The target is small ribosomal subunit protein uS9 from Lawsonia intracellularis.

Target sequence: MSTEFNYATGRRKTAVARTRLYPGNGTIKINGRPLENYFPRKSLQMIIRQPLVHTKLLDKYDIKINVSGGGVSGQAEAVRHGISRALLEVNPELRSLLKPVGFLTRDARQKERKKYGLRAARAKYQYSKR

Starting binder sequence: SVPDHEEDVRIYERFIRLYRRGLKVFERRGRTSGVFREEAADVRRYIRFLERQLELARRRFAAAKAAAQ

All structures and binding outcomes described here are computed rather than measured.

## Step 1: E7N/L18I/Y19Q/V25I

The model says E7N/L18I/Y19Q/V25I greatly weakens the interface. In the starting binder, E7 pairs with target R41 and hydrogen-bonds to S73, while binder Y19 bonds to target Q50 and rests against V101 and F103. Binder V25 and, marginally, L18 meet target P100. The variant cannot be placed reliably, so no single mutation can be blamed. The start remains the template, the best design so far and the basis of the next step.

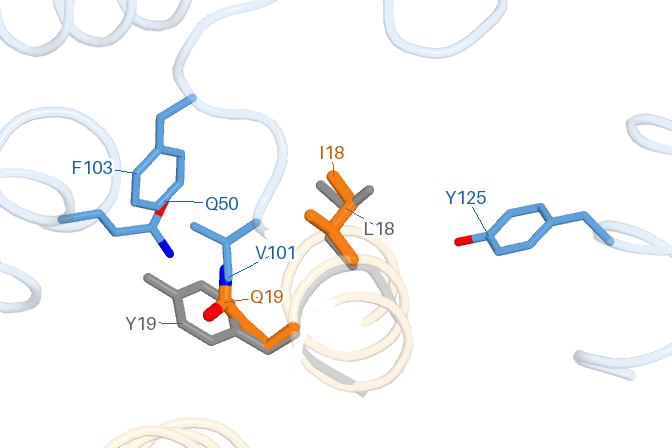
Y19Q and L18I near target Q50, V101, F103 and Y125, with the old binder overlaid on the new pose, old side chains gray, new ones orange and target residues blue. The close-ups each come from a single predicted structure, whose polar contacts are dashed; only those that persist from model to model count as bonds in the text.

## Step 2: F36H/E39V

Predicted affinity after F36H/E39V is improved. Binder F36 lies against target S96, whereas H36 only grazes S96 and L97. Binder V39 keeps the contact with target L97 but gives up the glutamate's hydrogen bond to H54. Valine may suit the nonpolar leucine, although the contacts do not clearly explain the gain. Both mutations enter the template.

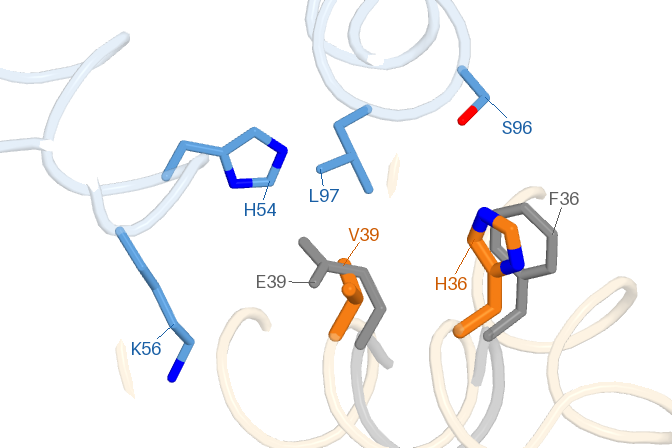
E39V and F36H beside target H54, K56, S96 and L97.

## Step 3: E7D/F26Y

With E7D/F26Y present, the binder's hold is expected to stay about the same. The shorter D7 still reaches target R41 and S73. Binder Y26 preserves the ring's packing against target H54, L97, P100 and V101, and adds hydrogen bonds to H54 and the L97 backbone. Binder V39 and F49 lose their packing, however. The template is unchanged.

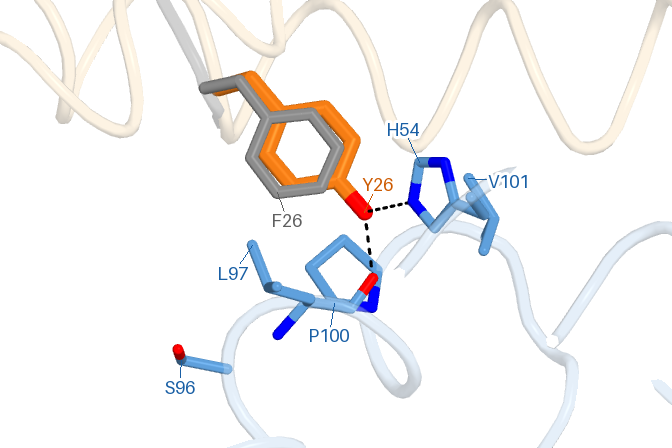
F26Y among target H54, S96, L97, P100 and V101.

## Step 4: F26Y

The computed outcome of F26Y alone is essentially no change. The tyrosine forms the same new hydrogen bonds, while binder Y19 and Y46 lose contacts with target Q50, which may offset them. The mutation is not retained here.

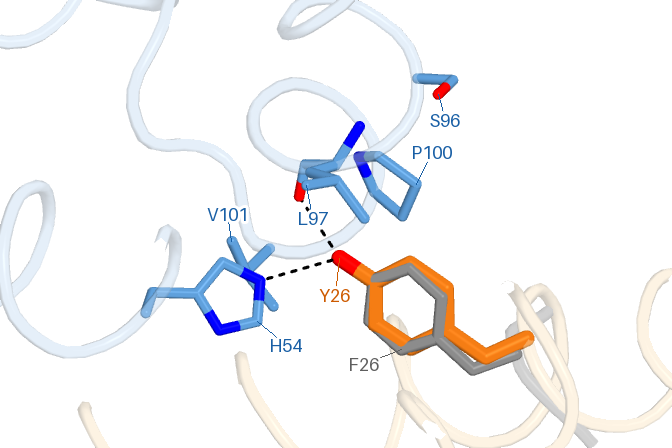
F26Y with target H54, L97, P100 and V101.

## Step 5: E7D/F15N/F26Y/F49W

According to the model, E7D/F15N/F26Y/F49W strengthens the interface. Binder F15 packs against target M46, I47 and Q50; N15 instead hydrogen-bonds to Q50 and R80, polar partners suited to an amide. Binder W49 keeps target M46 under a larger ring, and D7 and Y26 behave as before. Since E7D/F26Y is neutral by itself, the gain probably involves F15N, F49W or both. All four mutations are carried forward.

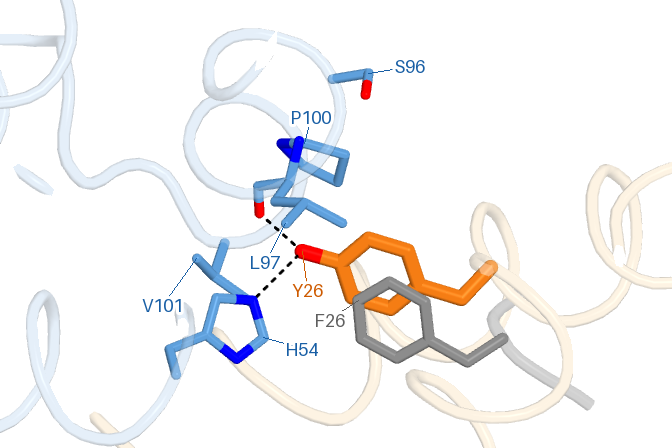
F26Y, one of this step's mutations, beside target H54, L97, P100 and V101.

## Step 6: N15S/Y26T/H36Y/V43H

Modelled affinity after N15S/Y26T/H36Y/V43H is about unchanged. Binder S15 loses the bonds to target Q50 and R80, and T26 retains only target P100. In possible compensation, binder Y36 leans on target S96 and binder H43 reaches target V101. The template stands.

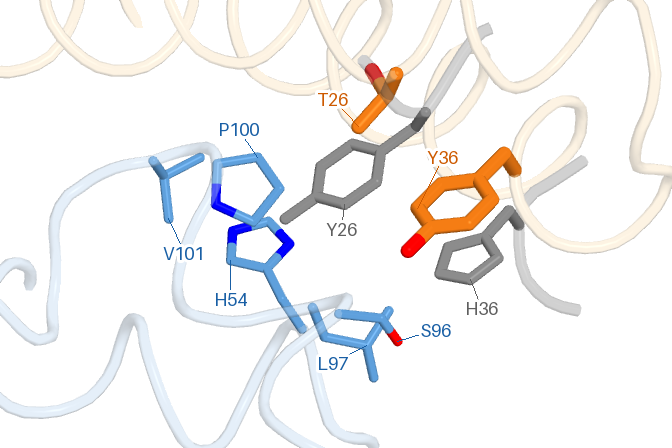
Y26T and H36Y near target H54, S96, L97, P100 and V101.

## Step 7: D4Y/I11A

With D4Y/I11A, the binder's hold is predicted to loosen sharply. Replacing D4 trades a salt bridge with target R41 for packing on V72, and binder D7 also loses its bridge to that arginine. Binder A11 is too short to cover target S43 and I47 as isoleucine does. Lost charge pairing and lost packing may both contribute, and neither mutation is kept.

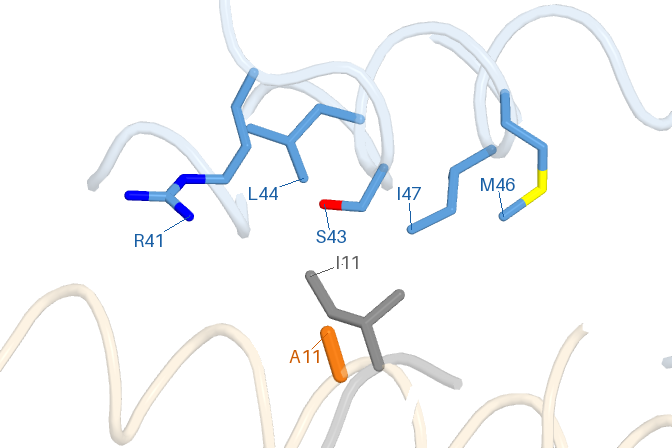
I11A facing target R41, S43, L44, M46 and I47.

## Step 8: Y26W

The predicted outcome of Y26W for engagement of the target is a loss. Tryptophan covers the same target residues as tyrosine, but exchanges the bonds to H54 and the L97 backbone for one to the S96 backbone, a partner that binder R29 loses. Because phenylalanine does about as well as tyrosine without a hydroxyl, bulk is the likelier cause. The template keeps Y26.

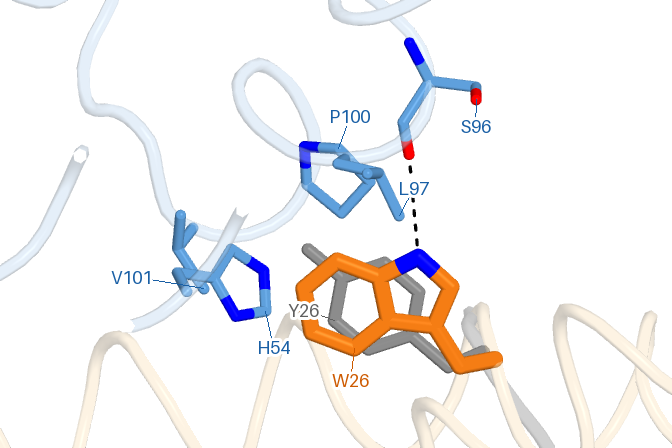
Y26W among target H54, S96, L97, P100 and V101.

## Step 9: V43S

The model says V43S strengthens the interface. Both valine and serine at this binder position only brush target H54, but binder Y19 now packs against that histidine and hydrogen-bonds to it. The benefit may therefore be indirect, with a smaller, polar neighbour letting the tyrosine settle. V43S joins the template.

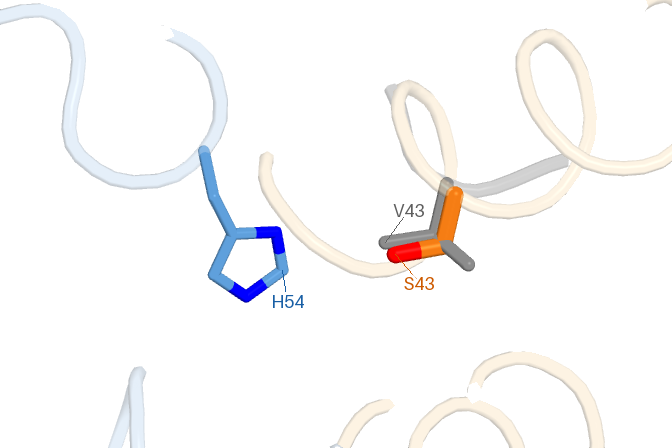
V43S beside target H54.

## Step 10: Y26E

Computed affinity after Y26E is about the same. Binder E26 merely skims target S96, L97 and P100, giving up the ring's packing and hydrogen bonds. Those contacts thus appear less important than their extent suggests. The mutation is not adopted.

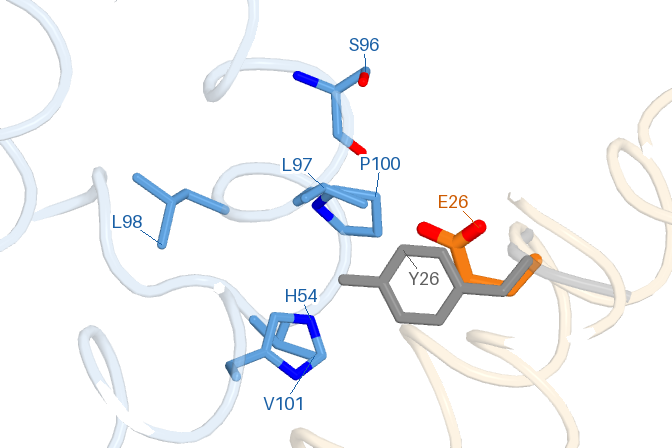
Y26E near target H54, S96, L97, P100 and V101.

## Step 11: D7E/N15Q/K24P/Y46H

With D7E/N15Q/K24P/Y46H in place, the binder's grip is expected to hold. Binder E7 keeps target R41 and S73, while Q15 retains the bond to target R80 and swaps the Q50 bond for packing on I47. Binder H46 still bonds to target Q50 and also meets M46. Binder position 24 has no stable contact before or after. Much of the polar pairing survives, and the template stays.

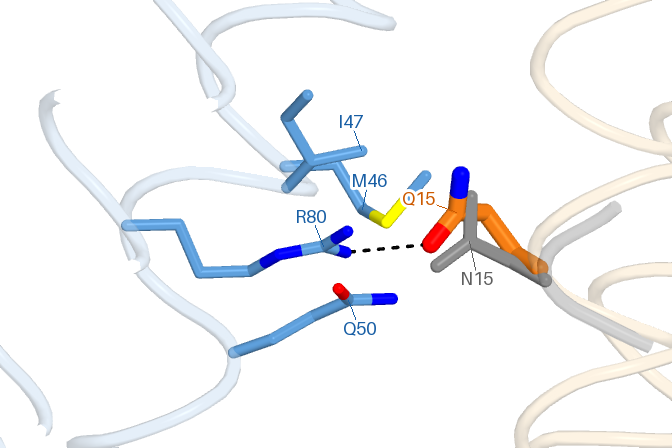
N15Q with target M46, I47, Q50 and R80.

## Step 12: Y12L/L18W

The modelled outcome of Y12L/L18W is no appreciable change. Binder L12 keeps target M46 but loses target S43, while W18 extends the leucine's contact with target V101 to G102. These changes may cancel or may each be minor. Neither is carried forward.

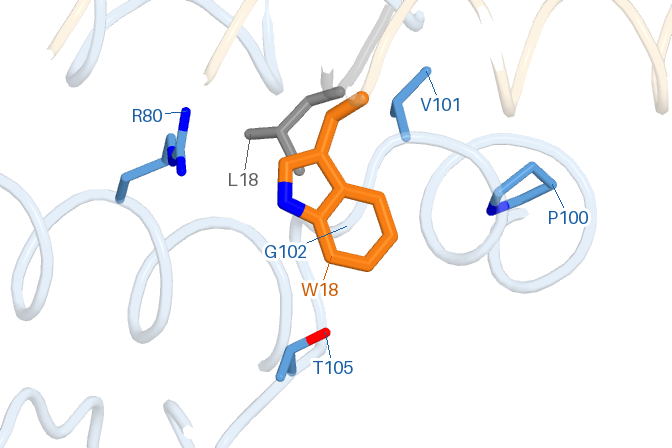
L18W near target R80, P100, V101, G102 and T105.

## Step 13: L18M/R29T

In the model, L18M/R29T leaves the interface about as strong as before. Flexible M18 spreads from target V101 to R80, G102 and F103, whereas binder T29 cannot reach the target S96 backbone as arginine does. The exchange brings no net benefit, so the template is retained.

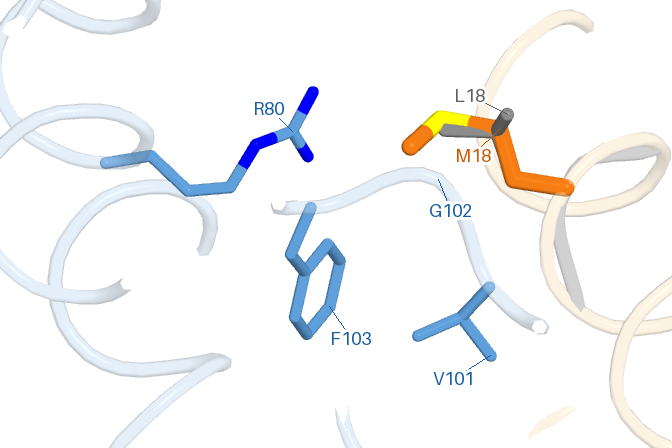
L18M beside target R80, V101, G102 and F103.

## Step 14: V25W

Predicted affinity after V25W is essentially unchanged. Binder W25 keeps target P100 and adds K129, while binder R29 loses its bond to target S96. The position seems to have room for a large ring without rewarding it, and V25 stays.

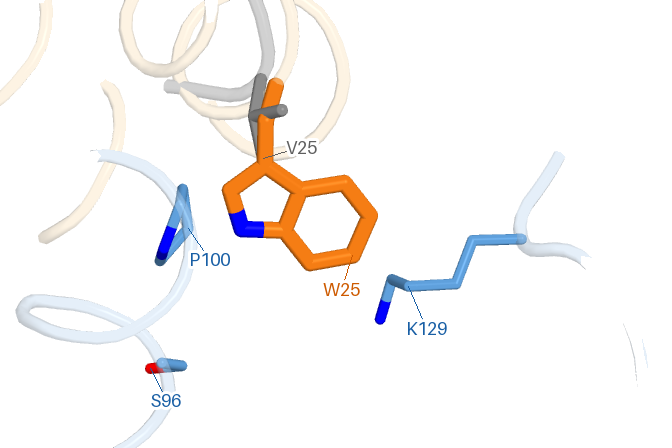
V25W with target S96, P100 and K129.

## Step 15: Y19L/Y26W

With Y19L/Y26W, the binder's hold is expected to loosen. Binder L19 still touches target H54 and V101, but lacks the tyrosine's bond to H54 and its reach to F103. Binder W26 again bonds to the target S96 backbone in place of H54 and L97. Since Y26W alone is unfavorable, the cost of Y19L is uncertain. Neither enters the template.

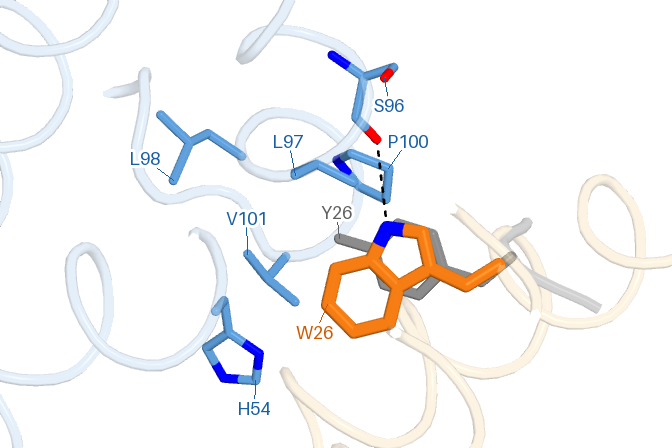
Y26W near target H54, S96, L97, L98, P100 and V101.

## Step 16: D7E/N15Q/L18R/Y26F

The computed outcome of D7E/N15Q/L18R/Y26F is little or no change. Binder E7 and Q15 keep their polar partners, and F26 keeps the ring's packing without its hydrogen bonds. Binder R18 gains a salt bridge to target D107 and bonds to the V101 and G102 backbones, but repulsion from nearby target R80 may counter these. The template stands.

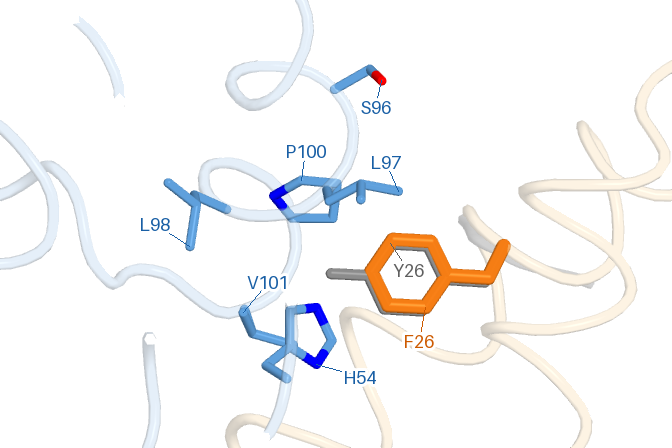
Y26F among target H54, L97, P100 and V101.

## Step 17: D4E

The model says D4E leaves the strength of the interface intact. Binder E4 keeps the backbone hydrogen bond and packing with target R41 but loses the salt bridge. That bridge may be dispensable while binder D7 and D8 still pair with the arginine. The template keeps D4.

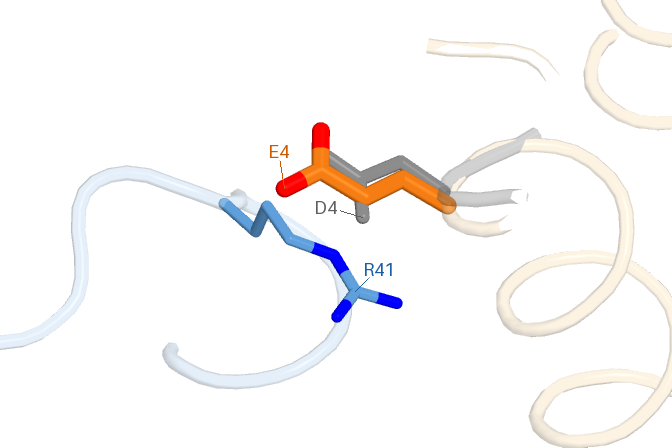
D4E beside target R41.

## Step 18: G22V/D42Y

Predicted affinity after G22V/D42Y is reduced. Binder V22 presses on target P100 and V101, which glycine only approaches. Binder Y42 abandons the salt bridge to target K56 for contacts with H54, L97 and V101. The binder shifts, and its D4, D7 and R14 lose contacts with target R41 and E77. Added bulk may displace the helices, though the two mutations cannot be separated. Both are discarded.

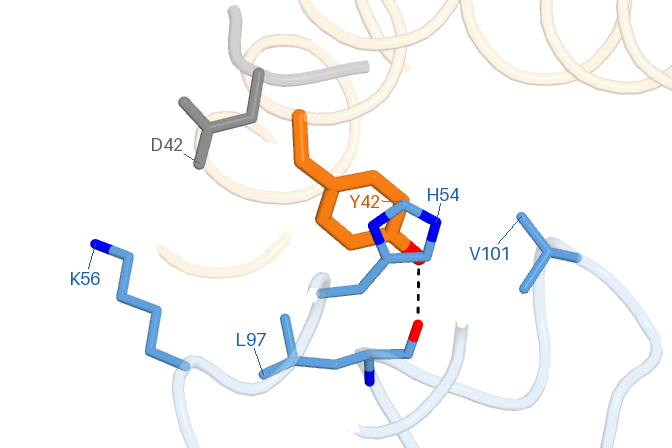
D42Y near target H54, K56, L97 and V101.

## The final design

The best design is the template from step 9, carrying E7D/F15N/F26Y/F36H/E39V/V43S/F49W. It is predicted to bind far better than the start, through a confidently modelled interface.

Final binder sequence: SVPDHEDDVRIYERNIRLYRRGLKVYERRGRTSGVHREVAADSRRYIRWLERQLELARRRFAAAKAAAQ

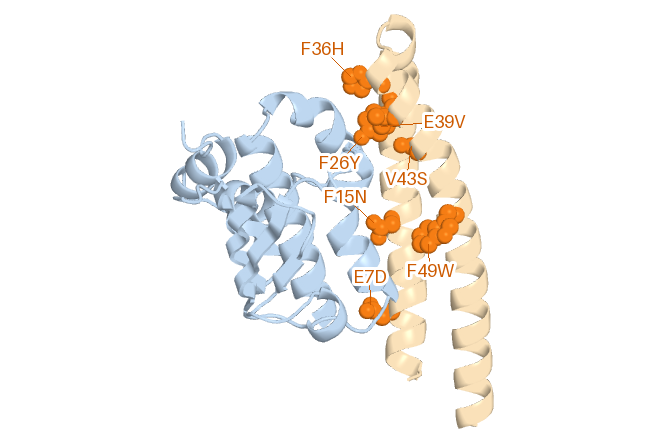
The final complex, with the target pale blue, the binder pale orange and side chains that differ from the start as orange spheres.

On the binder's first helix, the predictions favor acidic residues at positions 4, 7 and 8 around target R41, followed by I11 against target I47 and a tyrosine or leucine at 12 against target M46. An amide at binder position 15 suits target Q50 and R80, and binder Y19 spans target H54, V101 and F103. On the second helix, they favor H36 with V39 near target S96 and L97, an acid at 42 facing target K56, and a small serine at 43. A hydrogen-bonding ring at binder position 46 meets target Q50, and an aromatic at 49 covers target M46.

Binder positions 18, 25 and 26 accept varied side chains, and extra contacts there bring no predicted gain by themselves. The predictions disfavor tryptophan at 26, combined bulk at 22 and 42, and, most strongly, the combinations that remove an acid facing target R41 along with binder I11 or Y19.